The binder covered a stretch of the Late embryogenesis abundant protein LEA-2 subgroup domain-containing protein from Moniliophthora roreri where an exposed β-strand edge ran beside a largely hydrophobic helix, with a short polar helix at one end. All structures and effects described here came from models, and none was checked by experiment.

Target sequence: MFFRFSPVLFGLFAVNVLASPAPVEERQALDLTGLVQRVDIFVTQKSNDQNLVDVQVTATNPTSEELSLESISTTAVRKNTETVVYFELTHDFVPPLVVPALGEQQSEKIVDVLLTRGILGTVELVELGTLDLKNTSVVVSVGGESVAVNVPDQGNVGAV

Starting binder sequence: QEEEEEAMRRFLRLVARYRRRGERAYRRRGRGNNNVTIYFEDLDDEDELEYRFKRRLRRRRAQ

Predicted structure:
Amino acid sequence: MFFRFSPVLFGLFAVNVLASPAPVEERQALDLTGLVQRVDIFVTQKSNDQNLVDVQVTATNPTSEELSLESISTTAVRKNTETVVYFELTHDFVPPLVVPALGEQQSEKIVDVLLTRGILGTVELVELGTLDLKNTSVVVSVGGESVAVNVPDQGNVGAV
Amino acid sequence: QEEEEEAMRRFLRLVARYRRRGERAYRRRGRGNNNVTIYFEDLDDEDELEYRFKRRLRRRRAQ
């Protein structure tokens, strides 16, 4: 009495073990235009002594899904002038900043941000009441998947 | 140099205005999505701020 071994059965097992999810190319770009709704700047004694401020950002989520902001990199410049830099901000959120669907969330205080123009930058920001954000990139997580997103320049701030 | 001293005088005027009003925040009305608010925290009095600033400038020139 011969027992037959099916090579298809071994092949099926191997295929099941080797079957990984095919990469799915996401063609739907996240539109995070206007991601940063507000910038709060904290002027302390370090600002006078070392040109350092603390910063909080308020992020807005225009999507219908919860968004976890893992990092931000951005350059704050004078309105309508790309060459006048107030500060450059690079920050990793630990834990990630959770922004509710169609909502907003203020960040933790990001400490020791260098004002490129020192206290003159403080004076100018108070007088203008606005700034532009250039070269903004973020890492966000939606549904457990992290993706890097380039945010359109917020260069028409104050045109409303 | 003169620009730095003028910036300090403008800054001291802002701090003085903030202190007279008894508010933690000073802001100009924003006109955009990136509204900016300035908070002043734990600053020395204006005379001490000016003294420390001018001393910092003198030390840079002496080097």
């Amino acid at each position: 009495m011969f027992f037959r071994f099916s090579p298809v059965l071994f092949g099926l097992f191997a295929v099941n073990v080797l079957a990984s999810p095919a990469p799915v190319e996401e063609r739907q770009a996240l539109d995070l235009t206007g991601l940063v709704q507000r910038v709060d700047i904290f002027v302390t004694q370090k600002s006078n002594d070392q040109n350092l401020v603390d910063v909080q950002v308020t992020a807005t989520n225009p999507t219908s899904e919860e968004l976890s902001l893992e990092s931000i990199s951005t350059t704050a410049v004078r309105k309508n002038t790309e060459t006048v830099v107030y500060f450059e901000l690079t920050h990793d959120f630990v834990p990630p900043l959770v922004v509710p669907a169609l909502g907003e969330q203020q960040s933790e205080k990001i400490v020791d941000v260098l004002l490129t123009r020192g206290i003159l930058g403080t004076v100018e920001l108070v007088e203008l009441g606005t700034l532009d954000l250039k070269n903004t990139s973020v890492v966000v997580s939606v549904g457990g998947e992290s993706v890097a997103v380039n945010v359109p320049d917020q260069g028409n701030v104050g045109a409303v | 140099q003169e620009e730095e001293e003028e910036a300090m005088r403008r800054f001291l005027r802002l701090v003085a205005r903030y202190r007279r009003r008894g508010e933690r925040a000073y802001r100009r009305r924003g006109r955009g999505n990136n509204n900016v608010t300035i908070y002043f925290e734990d600053l020395d009095d204006e005379d001490e701020l000016e003294y420390r600033f001018k001393r910092r400038l003198r030390r840079r020139r002496a080097q």

In the 63-residue starting design, the binder's strand from Asn35 to Glu41 paired with target Val39, Ile41 and Val43 through backbone hydrogen bonds. Its first helix lay against target Ile119 to Glu127, and its second reached target Asn48, Asp49 and Asn51. Each trial was built on, and compared with, the best design so far, called the baseline. All substitutions were in the binder.

Trial 1 changed tyrosine 39 to phenylalanine and aspartate 44 to alanine, and predicted affinity increased. Like the tyrosine, the new strand residue rested against target Asp40 and Phe42 and made backbone hydrogen bonds to target Ile41 and Val43, so the hydroxyl appeared dispensable. In the following loop, Ala44 kept a backbone hydrogen bond to target Gln45 but no longer packed against it. Binder Phe11 also lost touch with target Val123. These contacts did not explain the gain, and neither substitution could be credited alone. Both entered the baseline.

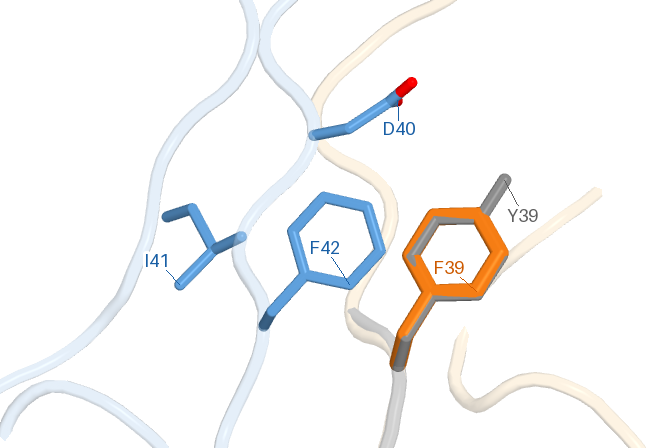
Tyrosine 39 to phenylalanine beside target Asp40, Ile41 and Phe42, with the old side chain in gray, the new one in orange and target residues in blue. Each close-up shows one of several predicted models, with close polar atoms joined by dashes; the text counts only contacts that most of the models share.

Trial 2 changed tyrosine 26 to phenylalanine and leucine 43 to valine, a pair predicted to be severely damaging. Both were loop residues: Tyr26 had leaned on target Val126, and Leu43 on target Thr44. The variant could not be placed reliably on the target, leaving no new contacts to interpret. Either the missing hydroxyl or the shorter, branched side chain might have been responsible. The baseline was kept.

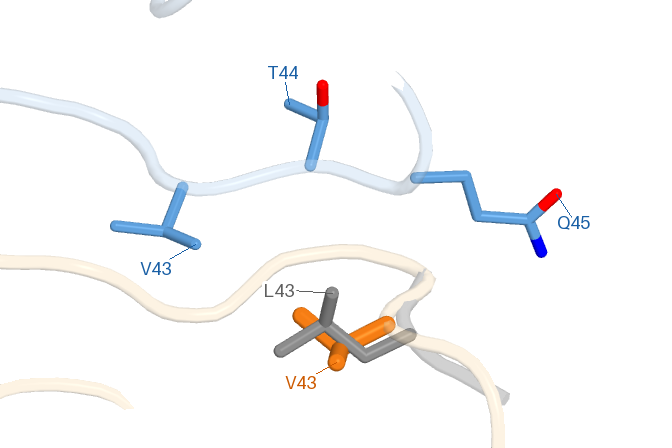
Leucine 43 to valine, with target Val43, Thr44 and Gln45.

Trial 3 combined glutamate 3 to aspartate with asparagine 34 to histidine, and the modelled interaction got weaker. Glu3, in the first helix, had only grazed target Leu120, and aspartate made no lasting contact. Loop residue Asn34 had brushed target Arg38 and Gly158, whereas histidine settled against target Gly129. Farther off, binder Phe11 exchanged target Thr122 for Leu120 and Val123, while binder Phe53 left target Ile119. This suggested a less favorable seating of the helices, though the cause could not be assigned to either substitution. Neither was retained.

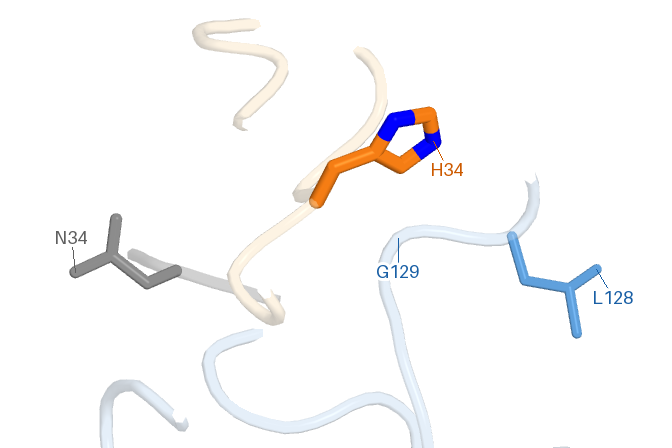
Asparagine 34 to histidine near target Leu128 and Gly129, with the old binder laid onto the new pose.

In trial 4, phenylalanine 40 to leucine was predicted to impair binding. This strand residue touched target Val43 both before and after, so no lost partner accounted for the result. The smaller leucine may have filled the space less completely than an aromatic ring, or given less support to the binder's own fold. Phe40 stayed.

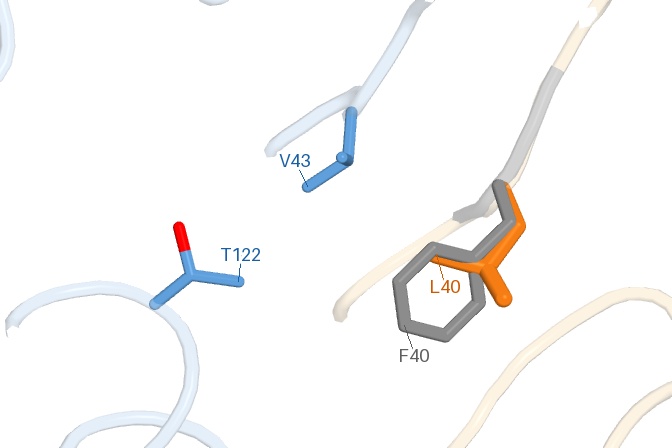
Phenylalanine 40 to leucine, with target Val43 and Thr122.

Trial 5 paired methionine 8 to alanine with leucine 43 to arginine and gave a large predicted loss. In the first helix, Met8 had reached target Ile119, but the short alanine met Leu120 instead. Arg43 gave up the leucine's contact with target Thr44 and found no stable replacement. Binder Phe11 also came away from target Val43 and Thr122, although binder Tyr18 and Arg28 gained contacts with target Val126. Removing nonpolar bulk at two sites plausibly loosened the fit, but their separate shares were unknown. The pair was discarded.

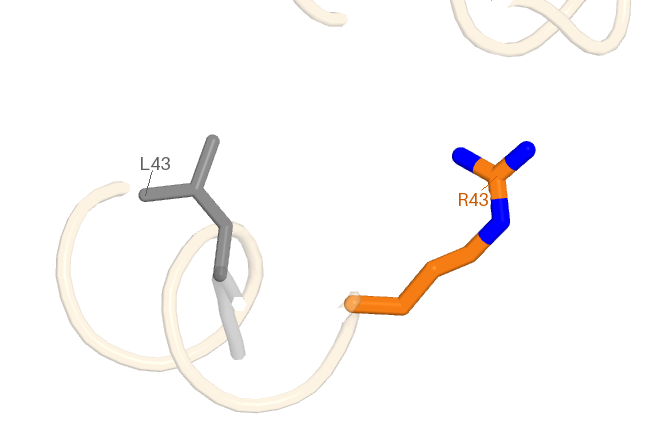
Leucine 43 to arginine, with the old binder laid onto the new pose and no target residue close enough to be drawn.

In trial 6, asparagine 34 to proline was predicted to improve binding. Where asparagine had hardly engaged the target, proline nestled among target Val36, Arg38, Val39, Leu131 and Leu133, and its backbone hydrogen-bonded to target Thr130. Its neighbors gained backbone hydrogen bonds too, binder Asn33 with target Gly155 and binder Asn35 with target Gln37. The compact, nonpolar ring probably suited this mostly hydrophobic pocket, and its restricted backbone may have organized the entry into the strand. The larger, more polar histidine of trial 3 had not made these contacts. Pro34 joined the baseline.

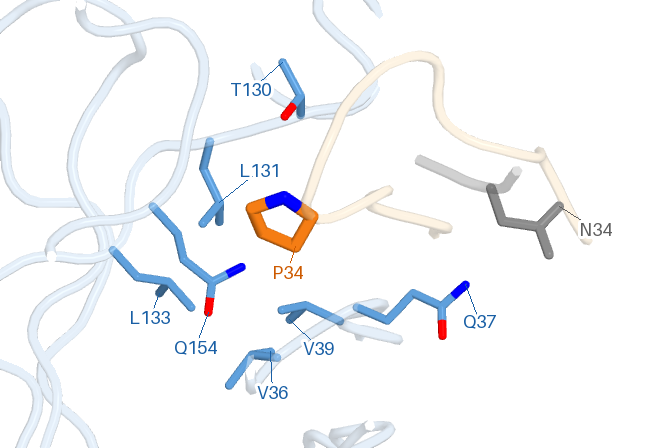
Asparagine 34 to proline among target Val36, Gln37, Val39, Thr130, Leu131, Leu133 and Gln154, with the old binder laid onto the new pose.

Trial 7 changed asparagine 35 to tyrosine and glutamate 41 to tryptophan, and predicted affinity decreased sharply. These residues stood at opposite ends of the binder's strand. Asn35 had paired with the backbone of target Gln37 and Val39. Glu41 had paired with target Val43, lain against target Phe42 and formed a salt bridge with target Lys109. The variant yielded no trustworthy binding geometry. Tryptophan could not supply the salt bridge, and either large ring might have crowded the strand pairing, but the two effects were not separated. The baseline stood.

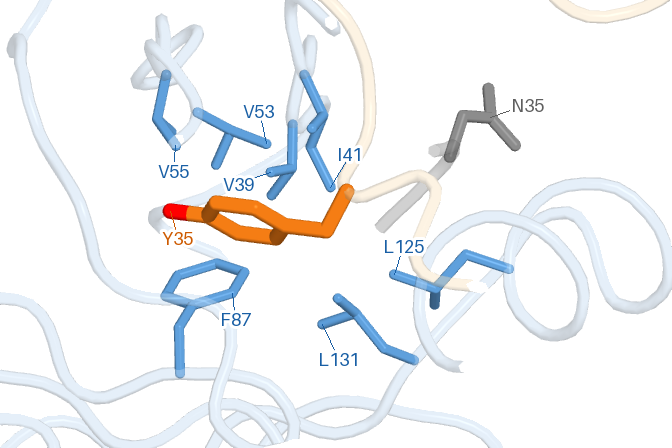
Asparagine 35 to tyrosine, with the variant laid onto the earlier design's pose near target Val39, Ile41, Val53, Val55, Phe87, Leu125 and Leu131.

Trial 8, phenylalanine 53 to isoleucine, produced a predicted loss. From the second helix, phenylalanine had covered target Ile119, while isoleucine touched target Asn48 and Leu120 instead. Binder Leu49 lost its backbone hydrogen bond to target Asn48, and binder Arg52 lost contact with target Gln45. Some new contacts appeared elsewhere, but the ring's shape and reach seemed to seat this helix better than a branched aliphatic group did. Phe53 was kept.

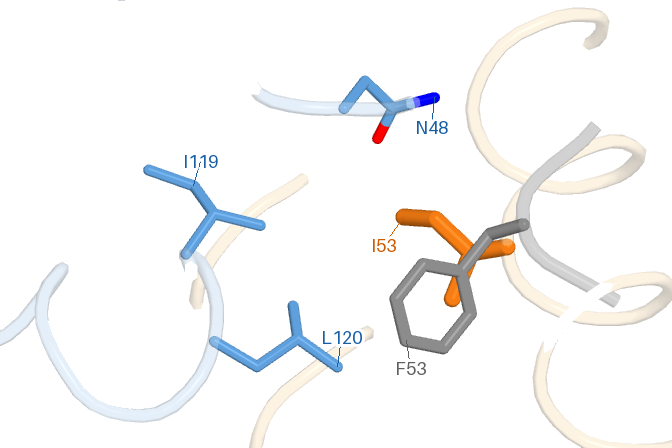
Phenylalanine 53 to isoleucine, with target Asn48, Ile119 and Leu120.

Trial 9 changed glutamate 41 to aspartate and leucine 43 to lysine, and the modelled interaction got much weaker. No dependable bound arrangement emerged. Aspartate kept the negative charge but may have been too short to reach target Lys109 as glutamate had, and lysine put a charge where leucine had rested on target Thr44. Leu43 had now been replaced by valine, arginine and lysine, each time with a large predicted loss, although always alongside another substitution. Both original residues remained.

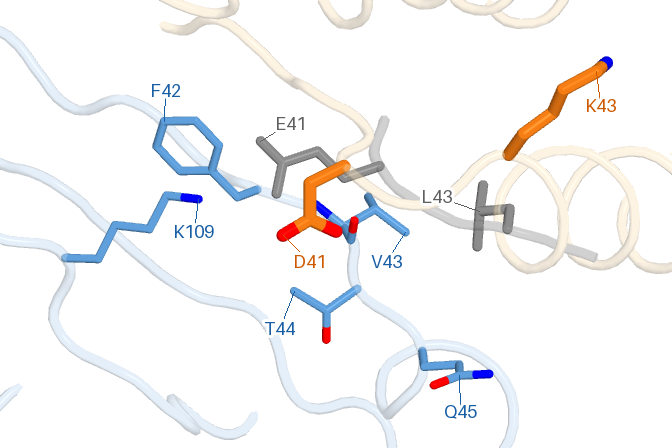
Glutamate 41 to aspartate and leucine 43 to lysine, with target Phe42, Val43, Thr44, Gln45 and Lys109.

Trial 10 changed methionine 8 to leucine and leucine 57 to isoleucine, which together were predicted to be advantageous. Leu8 preserved the methionine's contact with target Ile119, something alanine had not done in trial 5. Position 57, in the second helix, had no persistent target contact with either side chain, and binder Pro34 added a contact with target Gln37. Leucine might have offered a less flexible hydrophobic partner for target Ile119, or Ile57 might have adjusted the binder's internal packing; the contacts did not decide between these readings. Both were carried forward.

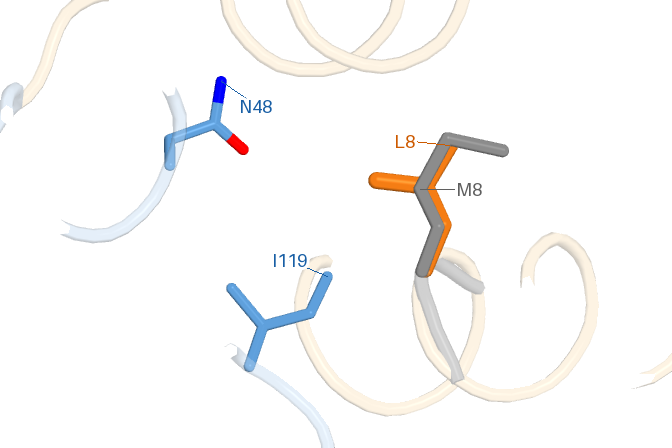
Methionine 8 to leucine, with target Asn48 and Ile119.

In trial 11, phenylalanine 11 to isoleucine was predicted to impair binding severely. From the first helix, the ring had spanned target Val43, Ile119 and Thr122, bridging the target's strand and helix. Isoleucine touched only target Val123. Binder Leu8 also left target Ile119, and binder Asn33 lost its hydrogen bonds to target Gln154 and Gly155. Hydrophobicity alone appeared insufficient here without the length and flat shape of the ring. The baseline was unchanged.

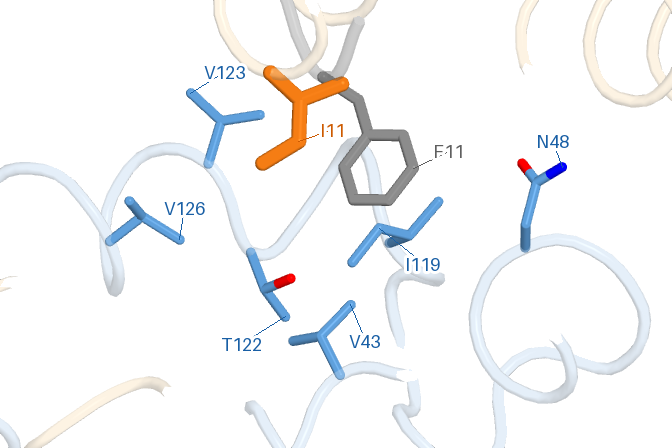
Phenylalanine 11 to isoleucine, with target Val43, Asn48, Ile119, Thr122, Val123 and Val126.

With glutamate 6 to arginine in trial 12, predicted affinity decreased. Neither side chain held a contact with the target, yet the rest of the first helix shifted. Binder Leu8 lost target Ile119, binder Arg10 lost target Val123, and binder Phe11 traded target Thr122 for Leu120 and Val123. The charge reversal may have acted indirectly, perhaps by replacing an attraction to binder Arg10, one turn away, with repulsion. Glu6 was retained.

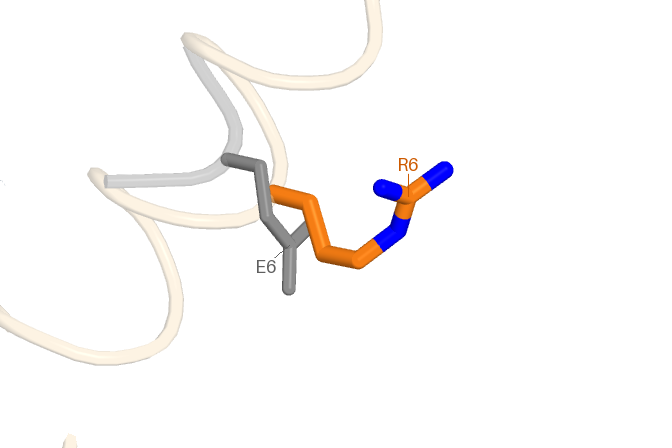
Glutamate 6 to arginine, with no target residue close enough to be drawn.

Trial 13, arginine 13 to glutamate, was predicted to be tolerated, with essentially no change. This first-helix position made no regular contact with the target in either form, which fitted its indifference to the reversal. Binder Arg27 came close to the like-charged target Arg38, without an evident net cost. With no clear gain, the substitution was not adopted.

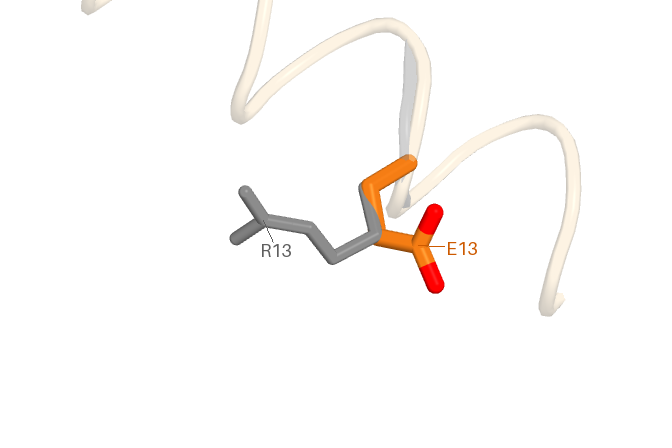
Arginine 13 to glutamate, with no target residue near enough to appear.

Trial 14 changed phenylalanine 11 to tyrosine, and a large predicted loss followed. Tyrosine hydrogen-bonded to target Asn48 and touched Asn48, Ile119, Leu120 and Val123, but left the phenylalanine's partners Val43 and Thr122. Binder Leu8 moved from target Ile119 to Leu120, and binder Tyr26 lost target Val126. Accommodating the hydroxyl probably drew the ring out of its hydrophobic seat, at a cost the new hydrogen bond did not repay. Both replacements tried here had thus abandoned target Val43 and Thr122. Phe11 stayed.

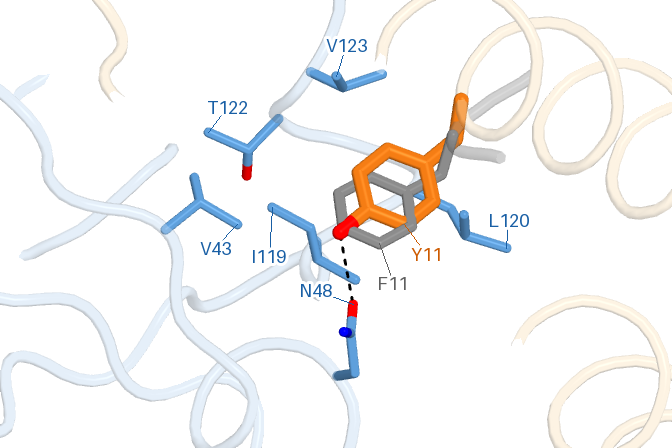
Phenylalanine 11 to tyrosine, with target Val43, Asn48, Ile119, Leu120, Thr122 and Val123.

In trial 15, aspartate 45 to proline was predicted to be damaging. This loop position lacked stable target contacts before and after, and only the distant hydrogen bond from binder Asn33 to target Gln154 disappeared. Unlike Pro34, this proline gained no pocket, and it may have constrained the loop before the second helix unfavorably. It was dropped.

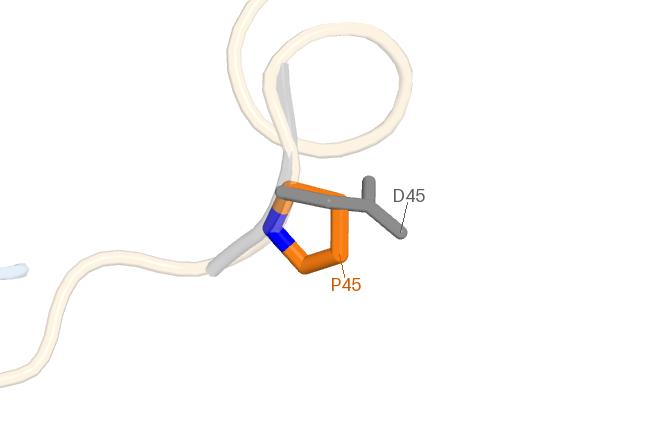
Aspartate 45 to proline, with no target residue within drawing range.

Trial 16 combined arginine 27 to aspartate with arginine 29 to alanine, and predicted affinity fell steeply. Neither loop position engaged the target consistently in either design. Binder Pro34 lost its backbone hydrogen bond to target Thr130, while binder Phe11 and Ile38 picked up target Val123 and Leu125, respectively. These modest shifts did not explain so large an effect. An altered loop shape or charge balance around binder Arg28, which held target Glu127, was one possibility. Both arginines were kept.

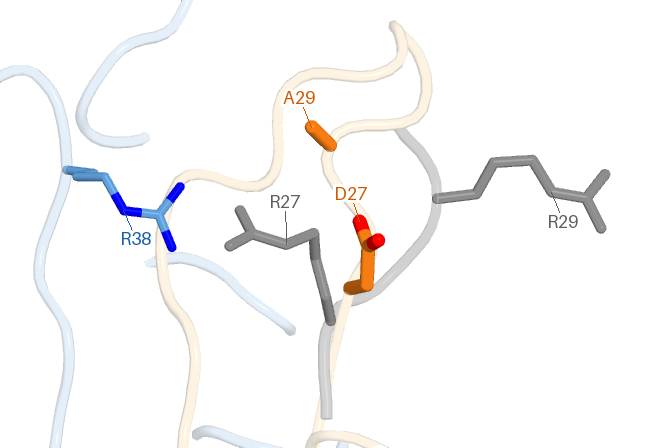
Arginine 27 to aspartate and arginine 29 to alanine, with target Arg38.

Trial 17 changed lysine 54 to glutamate, and the modelled interaction got weaker. Neither side chain at this second-helix position had a settled target partner, and no contacts changed elsewhere, so they offered no explanation. Lys54 remained.

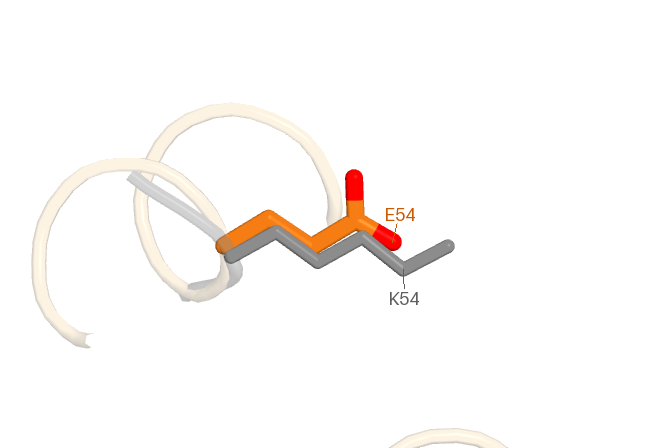
Lysine 54 to glutamate, with no target residue close enough to be shown.

The best design overall was the baseline from trial 10. It carried methionine 8 to leucine, asparagine 34 to proline, tyrosine 39 to phenylalanine, aspartate 44 to alanine and leucine 57 to isoleucine. It was predicted to bind far better than the starting design, with a confidently modelled interface.

Final binder sequence: QEEEEEALRRFLRLVARYRRRGERAYRRRGRGNPNVTIFFEDLADEDELEYRFKRRIRRRRAQ

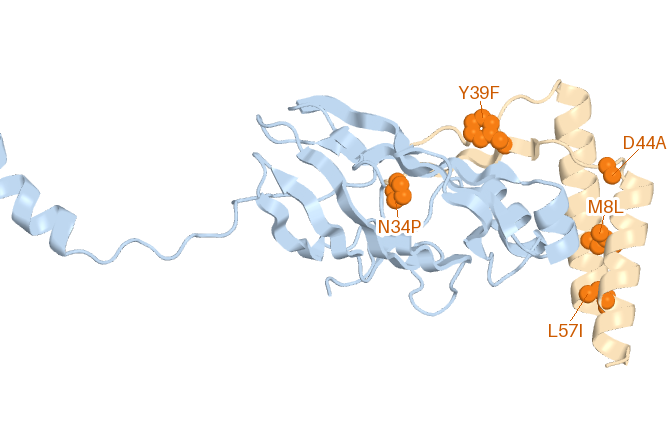
The whole final complex, with the target in pale blue, the binder in pale orange and the side chains that differ from the start as orange spheres.

Taken together, the predictions favored a binder that paired a strand with the target's edge from Gln37 to Val43 and covered the neighboring helix with closely fitting nonpolar side chains. Substitutions made alone supported proline at binder position 34, in the pocket by target Val36, Val39, Leu131 and Leu133, and phenylalanine at binder positions 11, 40 and 53, against target Val43, Ile119 and Thr122. Paired substitutions gave less certain support to binder Leu8 against target Ile119, Phe39 against target Phe42, Leu43 against target Thr44 and Glu41 reaching target Lys109. Binder Arg10 with target Glu127 and Arg52 with target Asp49 formed flanking salt bridges, though neither was varied.

The predictions argued against trading those three phenylalanines for aliphatic residues, adding a hydroxyl at binder position 11, placing large aromatics at both ends of the strand, or putting proline at binder position 45. They also favored caution with charges outside the interface: reversal was tolerated at binder position 13, but brought predicted losses at positions 6 and 54, as did replacing Arg27 and Arg29 together.